How do you bind a surface that is both greasy and positively charged? This site on the bacterial major cold shock protein exposes aromatic rings on a beta sheet, right beside a loop bearing lysine and arginine, and our antibody Fv has to accommodate both. All structures and outcomes here are computed, with nothing measured in a lab.

Here is the target: MVQGTVKWFNTDKGFGFISQENGADVFAHFSEIKSNGFKSLEDGQKVQFDVEQGKRGLQAVNIIKIS

And the starting antibody: VH: EVQLVESGGGLVQPGGSLRLSCAASGFTFSLSYMNWVRQAPGKGLEWVGEITTNIVGATTHYAESVKGRFTISRDDSKNSLYLQMNSLKTEDTAVYYCARLRQYDPADYQGKITRIPWGQGTTVTVSS VL: DIVMTQTPLSLSVTPGQPASISCKSSQSLLDEFGFIDLNWVLQKPGQSPQRLIYEASNRLSGVPDRFSGSGSGTDFTLKISRVEAEDVGVYYCMQDYDLITFGQGTKLEIK

Here is the predicted structure of the unmutated complex.
């Protein structure tokens, strides 16, 4: 698992991007958010996740909010 | 502003080779999947191939009609995309465009896709 | 390969009249994230192609609201409510679900 900061997340469309410490952005979809409640992220939120290759570049899986 | 500029087209005999270049500016090229698309005279658009980002291994995919003859590469330090075309055939005669075709990639801001122009195209003529 | 089939291949329209273009894919374009991976592209005479519509129905910035896209699954439609002279060109549907495939194109002309 790696850590990153939510760059932006569009709640209405259910997706956004997470910035990693090396600056590479990672696609984030609400379906990968591990939460018992509403699956959304906020700009600037700290997260943990695994990275996979996708058709939109790197994509985050198993996203866990840590702040 | 966002800009893509192709170059390197010309007249070549069947069996010959050409290398096309595409210079990118105005967006984060290193985070974008990039594509080549061609258009034969009087015909429709035909996808040629795609290259992913260096971060995910710069993996390439090609249309069956060009597999084994064409190679796509990128140089992120020069914001440049390349198409090496070998063993050219008359049916490869076309205008070649470079383009960013994927929806919702990291170059987008807050999911508000801005118009990303295609390049102007460069003409390749394969003729005896 | 995903085959994209457009109908009609040619349209001749009186200015101010509506136009409708159909695109059918050989398989569903609804991806694992719920996006519809269908785009509409216009190539005006003597110009490079440009995207008009993404995700089946979303207009890109600067595209007039007389253009509307609809559909899901395998059947998609582009409508122009009132055709203007500047709308002439060739319209392509394009899928980005699995690699990239274009339809054959629909040439729109003014009569």
């Amino acid at each position: 698992m790696v850590q990153g900061t939510v760059k932006w997340f569009n709640t209405d469309k259910g997706f956004g991007f997470i910035s990693q410490e090396n600056g590479a952005d990672v696609f984030a979809h609400f379906s990968e958010i591990k939460s018992n409640g509403f699956k959304s992220l906020e700009d600037g939120q700290k997260v943990q996740f695994d990275v996979e290759q996708g058709k939109r570049g790197l994509q985050a899986v198993n996203i866990i909010k840590i702040s | 502003e966002v800009q893509l500029v192709e170059s390197g087209g010309g007249l070549v005999q069947p069996g010959g080779s050409l290398r096309l270049s595409c210079a990118a500016s105005g967006f984060t090229f290193s985070l974008s999947y990039m594509n080549w698309v061609r258009q034969a005279p009087g015909k429709g658009l035909e996808w040629v191939g795609e290259i992913t980002t260096n971060i995910v291994g710069a993996t390439t995919h090609y249309a069956e009609s060009v597999k084994g003859r064409f190679t796509i590469s990128r140089d992120d330090s020069k914001n440049s995309l390349y198409l090496q075309m070998n063993s050219l055939k008359t049916e490869d005669t076309a205008v070649y465009y470079c383009a960013r075709l994927r929806q919702y990639d990291p170059a987008d801001y807050q999911g508000k896709i801005t118009r990303i122009p295609w390049g102007q195209g460069t003409t390749v003529t394969v003729s005896s | 390969d995903i085959v994209m089939t457009q109908t009609p291949l040619s349209l001749s329209v009186t200015p101010g009249q509506p136009a409708s273009i159909s695109c059918k894919s050989s398989q569903s374009l609804l991806d694992e994230f719920g996006f519809i991976d269908l785009n509409w592209v216009l190539q005006k005479p003597g110009q490079s192609p440009q995207r008009l519509i993404y995700e089946a129905s979303n207009r890109l910035s600067g595209v007039p609201d007389r253009f509307s896209g609809s559909g899901s699954g395998t059947d998609f439609t582009l409508k122009i409510s009132r055709v203007e002279a500047e709308d002439v060109g060739v319209y392509y549907c394009m899928q980005d679900y699995d690699l990239i495939t274009f339809g054959q194109g629909t040439k729109l002309e003014i009569k």

Numbering is sequential along each chain. Antibody residues carry VH or VL, and unlabelled residues are the target's.

We begin with VH Y104W+D108L. The tyrosine rests on F15, while the aspartate only grazes W8. The candidate ranks higher and becomes the current lead. Tryptophan reaches F17, F27, G54, R56, L58 and Q59, and its backbone hydrogen-bonds to that of R56. Leucine finds no lasting contact, so the larger ring, bridging sheet and loop, is the likelier cause, though neither change is tested alone.

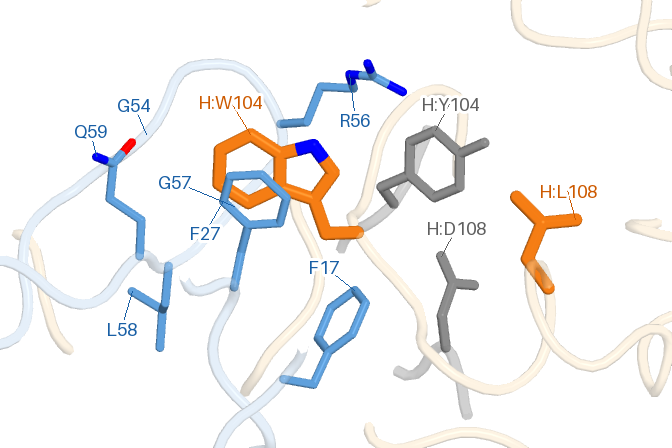
VH Y104W+D108L with F17, F27, R56 and Q59, showing old side chains in gray, new ones in orange and target residues in blue. Only one of the repeated predictions is pictured each time, with dashes for its possible hydrogen bonds; the discussion ignores those that don't recur across predictions.

Now take VH Q103E + VL D31E. The glutamine bonds backbone to backbone with R56, and the aspartate forms a salt bridge with K55. Predicted affinity decreases. Although VL E31 pairs with both K55 and R56, VH positions 103 and 104 lose their backbone bonds to R56. Extra negative charge may not compensate for an altered fit.

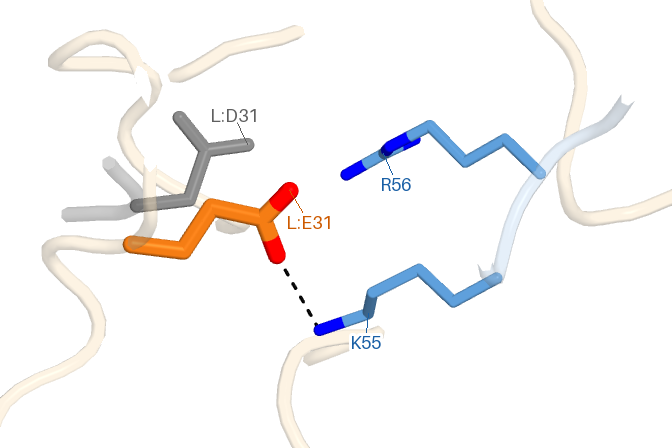
VL D31E with K55 and R56.

VH Q103R + VL Y97L replaces that same glutamine and a tyrosine that brushes K55. This candidate ranks lower. Leucine makes a backbone hydrogen bond to K55, but the new arginine lies near R56, and VL D31 loses its salt bridge. Repulsion between the arginines plausibly contributes.

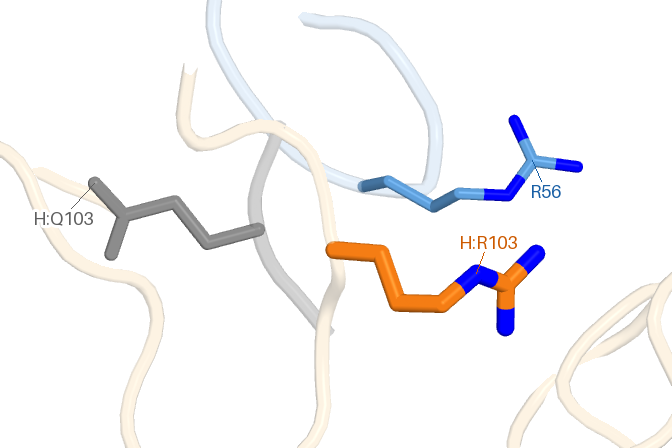
VH Q103R beside R56.

In VH Y109I + VL E55Q, the outgoing tyrosine covers W8, F15 and F17, and the glutamate pairs with R56. The predicted effect is strongly negative. No reliable complex emerges, so we can only suspect the loss of an aromatic face, a salt bridge, or both.

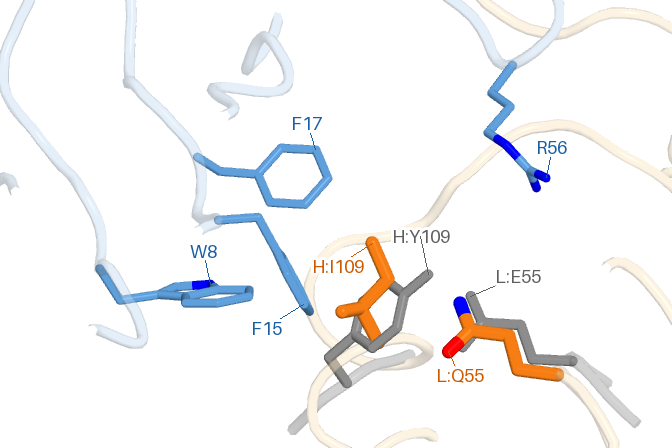
VH Y109I + VL E55Q with W8, F15, F17 and R56.

Consider VH L31R + VL F35Y. The leucine touches A24, and the phenylalanine nestles against F15, F27 and R56. The pair ranks far lower. The antibody cannot be placed with confidence, and either change could be responsible.

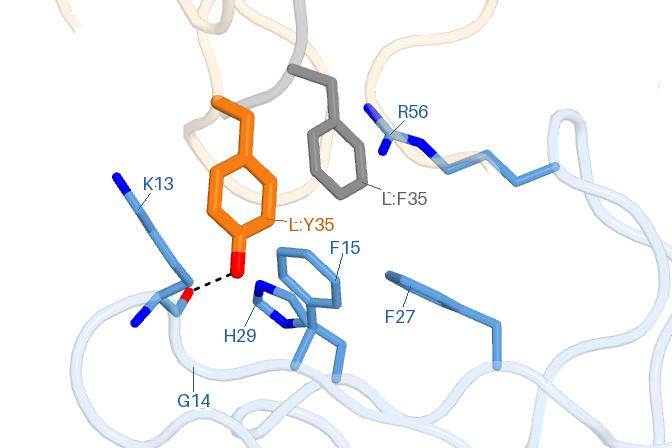
VL F35Y with F15, F27, H29 and R56.

What about VL F35Y alone, altering just that ring against F15, F27 and R56? It is predicted to be strongly deleterious, again without a dependable structure. One hydroxyl is thus enough, perhaps because it lacks room or a hydrogen-bonding partner. The effect of VH L31R remains unknown.

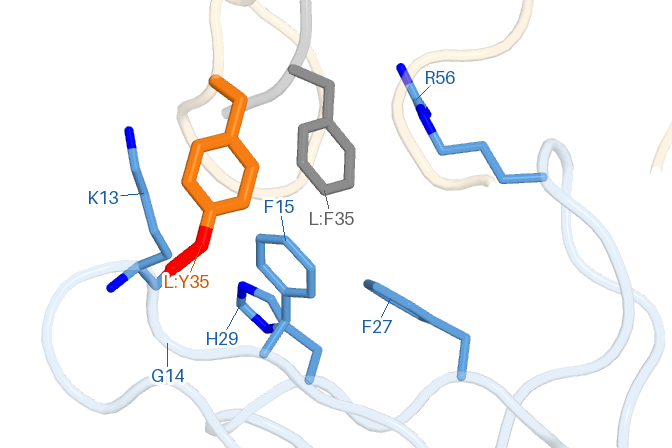
VL F35Y with K13, G14, F15 and F27.

VH D105Y + VL D96Y exchanges two aspartates that lightly touch F17 and R56, respectively. The candidate is predicted to bind more weakly. VH Y105 lies against F17, F27, R56 and G57 and hydrogen-bonds to Q59, but the antibody shifts, and VH Y33 and VH T52 lose some packing. The new contacts may come at the expense of better ones.

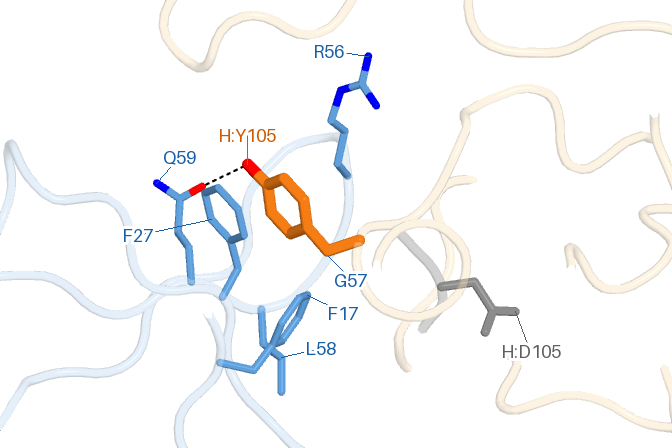
VH D105Y with F17, F27, R56 and Q59, the old binder laid onto the new pose.

VH G57S adds a side chain where glycine has no steady partner. Predicted affinity increases, and the serine joins the current lead. It scarcely reaches Q53 itself, yet VH T52 and VH T53 gain hydrogen bonds to that residue. Being less flexible than glycine, serine may settle its loop in a useful shape.

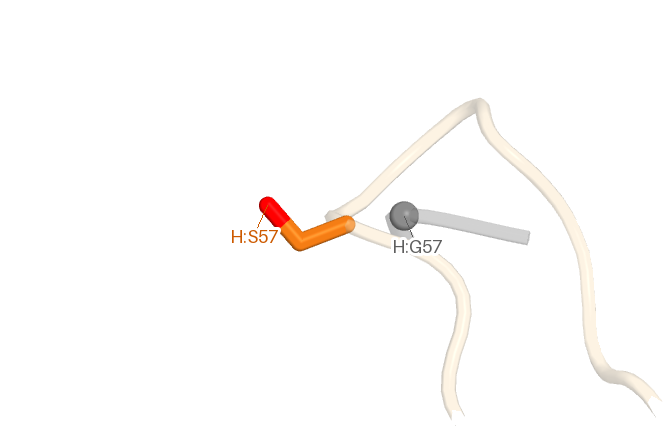
VH G57S, with no target residue close enough to draw.

With VL F35P+Y97R, we replace the ring on F15 and F27 and a tyrosine that now has a backbone hydrogen bond to K55. Predicted affinity decreases sharply. Proline still touches both target rings, while the arginine sits close to R56. A smaller packing surface and charge repulsion could each contribute.

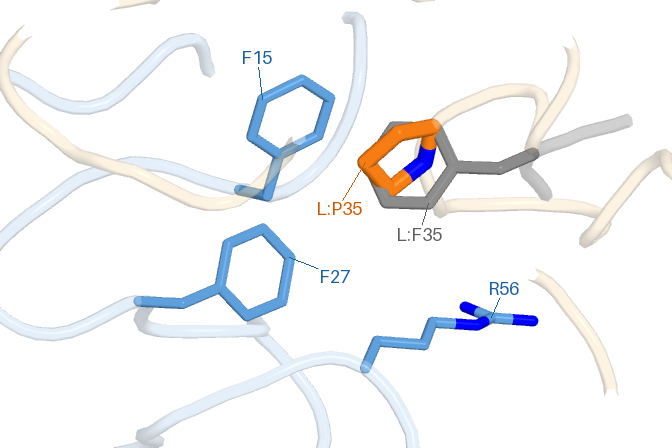
VL F35P with F15, F27 and R56.

Now VH R102Q+Q103I. The arginine hydrogen-bonds to the K55 backbone and leans on R56, while the glutamine has its backbone bond to R56. The predicted effect is positive, and both changes enter the current lead. VH Q102 stays against R56, which the isoleucine only skims, and VH W104 loses its R56 backbone bond and its F17 contact. The contacts don't explain the gain, though removing a positive charge beside R56 might.

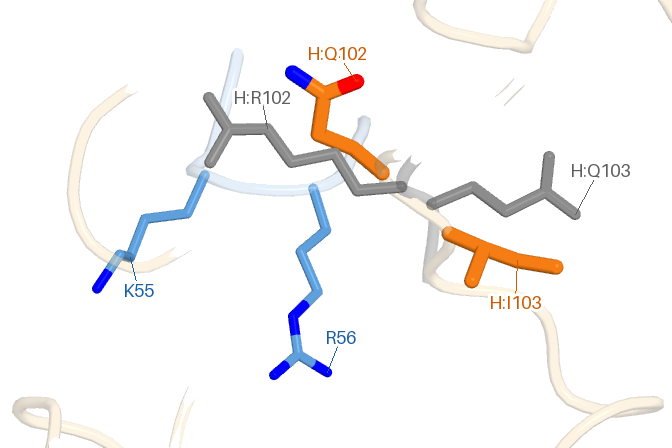
VH R102Q+Q103I with K55 and R56.

In VH W104H+P106H, the outgoing tryptophan spans F27, Q59 and the loop from G54 to G57, and the proline meets K7, W8, F17 and D25. The candidate ranks lower. VH H106 keeps those partners and adds a hydrogen bond to K7, but VH H104 reaches only F27 and R56. That reduced coverage is a likely cost.

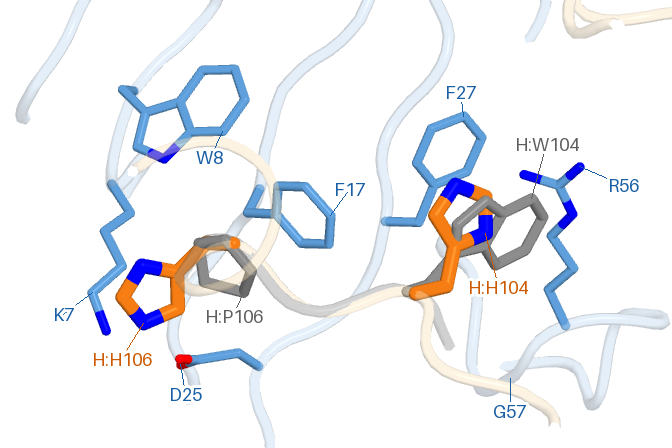
VH W104H+P106H with K7, W8, F17, D25, F27 and R56.

VL F35N+D37K alters the ring on F15, F27 and R56, along with an aspartate salt-bridged to K55 and R56. This candidate is predicted to bind far more weakly. Asparagine keeps just a glancing contact with F15, and lysine puts positive charge against R56. Both lost packing and reversed charge probably matter.

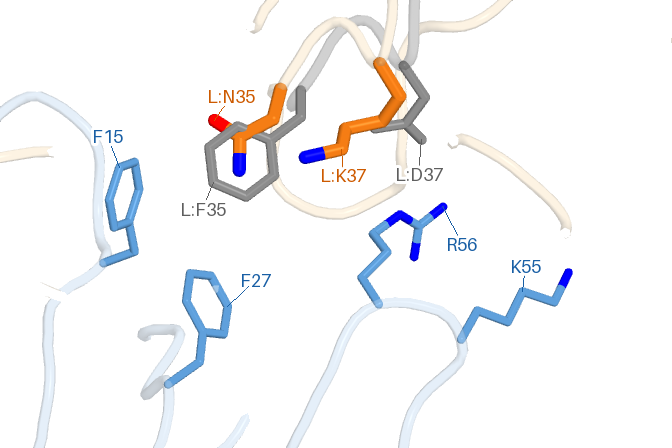
VL F35N+D37K with F15, F27, K55 and R56.

Next, VH S57Q+Y109F replaces the serine near Q53 and the tyrosine over W8, F15 and F17. Together they are predicted to be deleterious. Phenylalanine keeps the aromatic contacts and glutamine gains a backbone hydrogen bond to Q53, but VH Y33 and VH V56 lose their bonds to Q53. The cause could be that disturbed network or the missing hydroxyl.

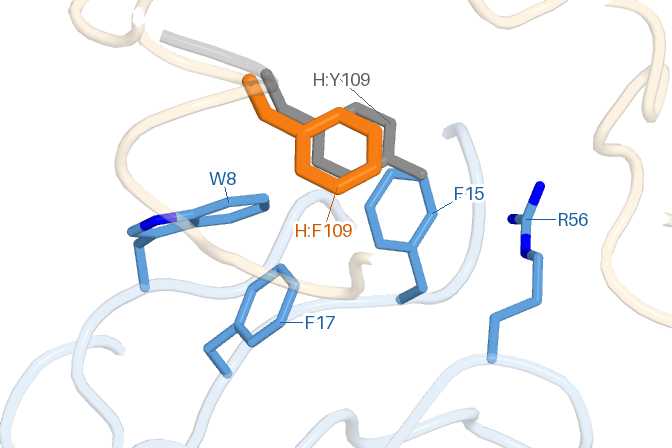
VH Y109F with W8, F15, F17 and R56.

VH I55A+Y109D changes an isoleucine lying on L58 and the same tyrosine on the aromatic patch. It ranks far lower. Alanine still reaches L58, whereas aspartate makes no sustained contact. This points to the lost ring, although the smaller alanine may share the blame.

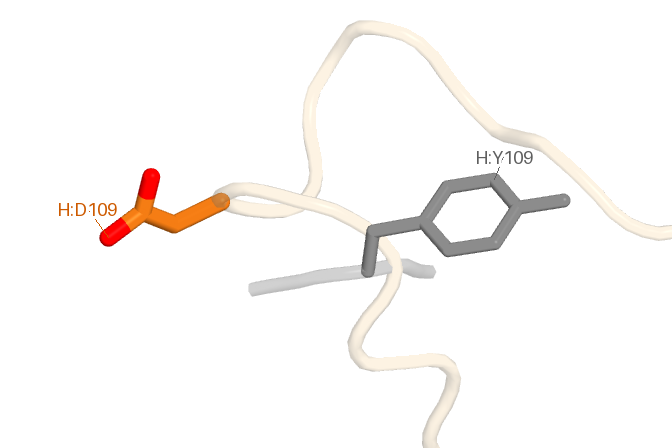
VH Y109D, the old binder laid onto the new pose, with no target residue near enough to draw.

In VH Y33L+S57N, the serine just reaches Q53, while the tyrosine lies along R56 and hydrogen-bonds to Q53 and the backbones of G54 and G57. The pair is predicted to be about neutral, so the current lead stays. Leucine touches only R56, and asparagine has no stable partner. Gains elsewhere, including the restored backbone bond between VH W104 and R56, may offset the losses.

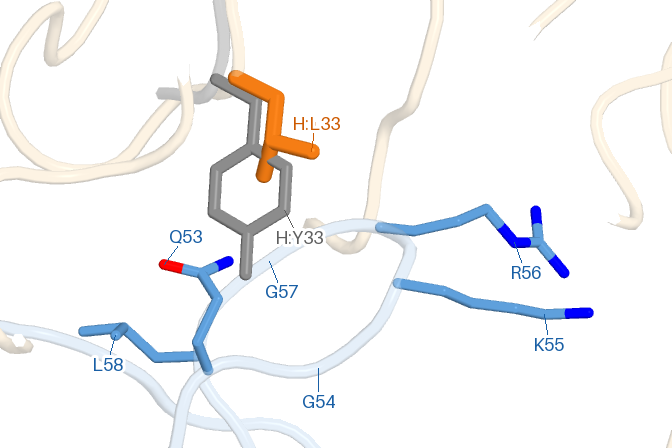
VH Y33L with the target stretch from Q53 to L58.

The top-ranked design therefore carries VH G57S+R102Q+Q103I+Y104W+D108L. It ranks far higher than the start, with a confidently predicted interface.

Its sequence is: VH: EVQLVESGGGLVQPGGSLRLSCAASGFTFSLSYMNWVRQAPGKGLEWVGEITTNIVSATTHYAESVKGRFTISRDDSKNSLYLQMNSLKTEDTAVYYCARLQIWDPALYQGKITRIPWGQGTTVTVSS VL: DIVMTQTPLSLSVTPGQPASISCKSSQSLLDEFGFIDLNWVLQKPGQSPQRLIYEASNRLSGVPDRFSGSGSGTDFTLKISRVEAEDVGVYYCMQDYDLITFGQGTKLEIK

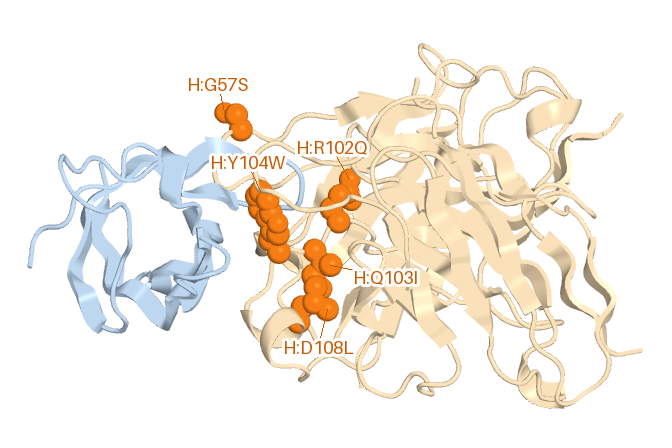
The whole final complex, with the target pale blue, the binder pale orange and side chains that differ from the start as orange spheres.

So what does this target want? Over the sheet, the predictions favor broad nonpolar surfaces: VH W104 between F27 and the loop, VH P106 and VH Y109 on W8 and F17, and VL F35 on F15 and F27, with the untested VL F33 alongside. Around K55 and R56, they favor keeping the acids VL D31, VL D37, VL E55 and VL D96, with neutral side chains at VH 102 and 103. Near Q53, they favor VH S57, which seems to support its neighbours' hydrogen bonds, while the well-connected VH Y33 appears replaceable.

The predictions argue against positive charge near R56, smaller or more polar replacements for the rings on the sheet, and added bulk that shifts the pose. Most of that evidence comes from paired changes, but one warning stands alone: keep phenylalanine at VL 35, where even tyrosine sharply lowers predicted affinity.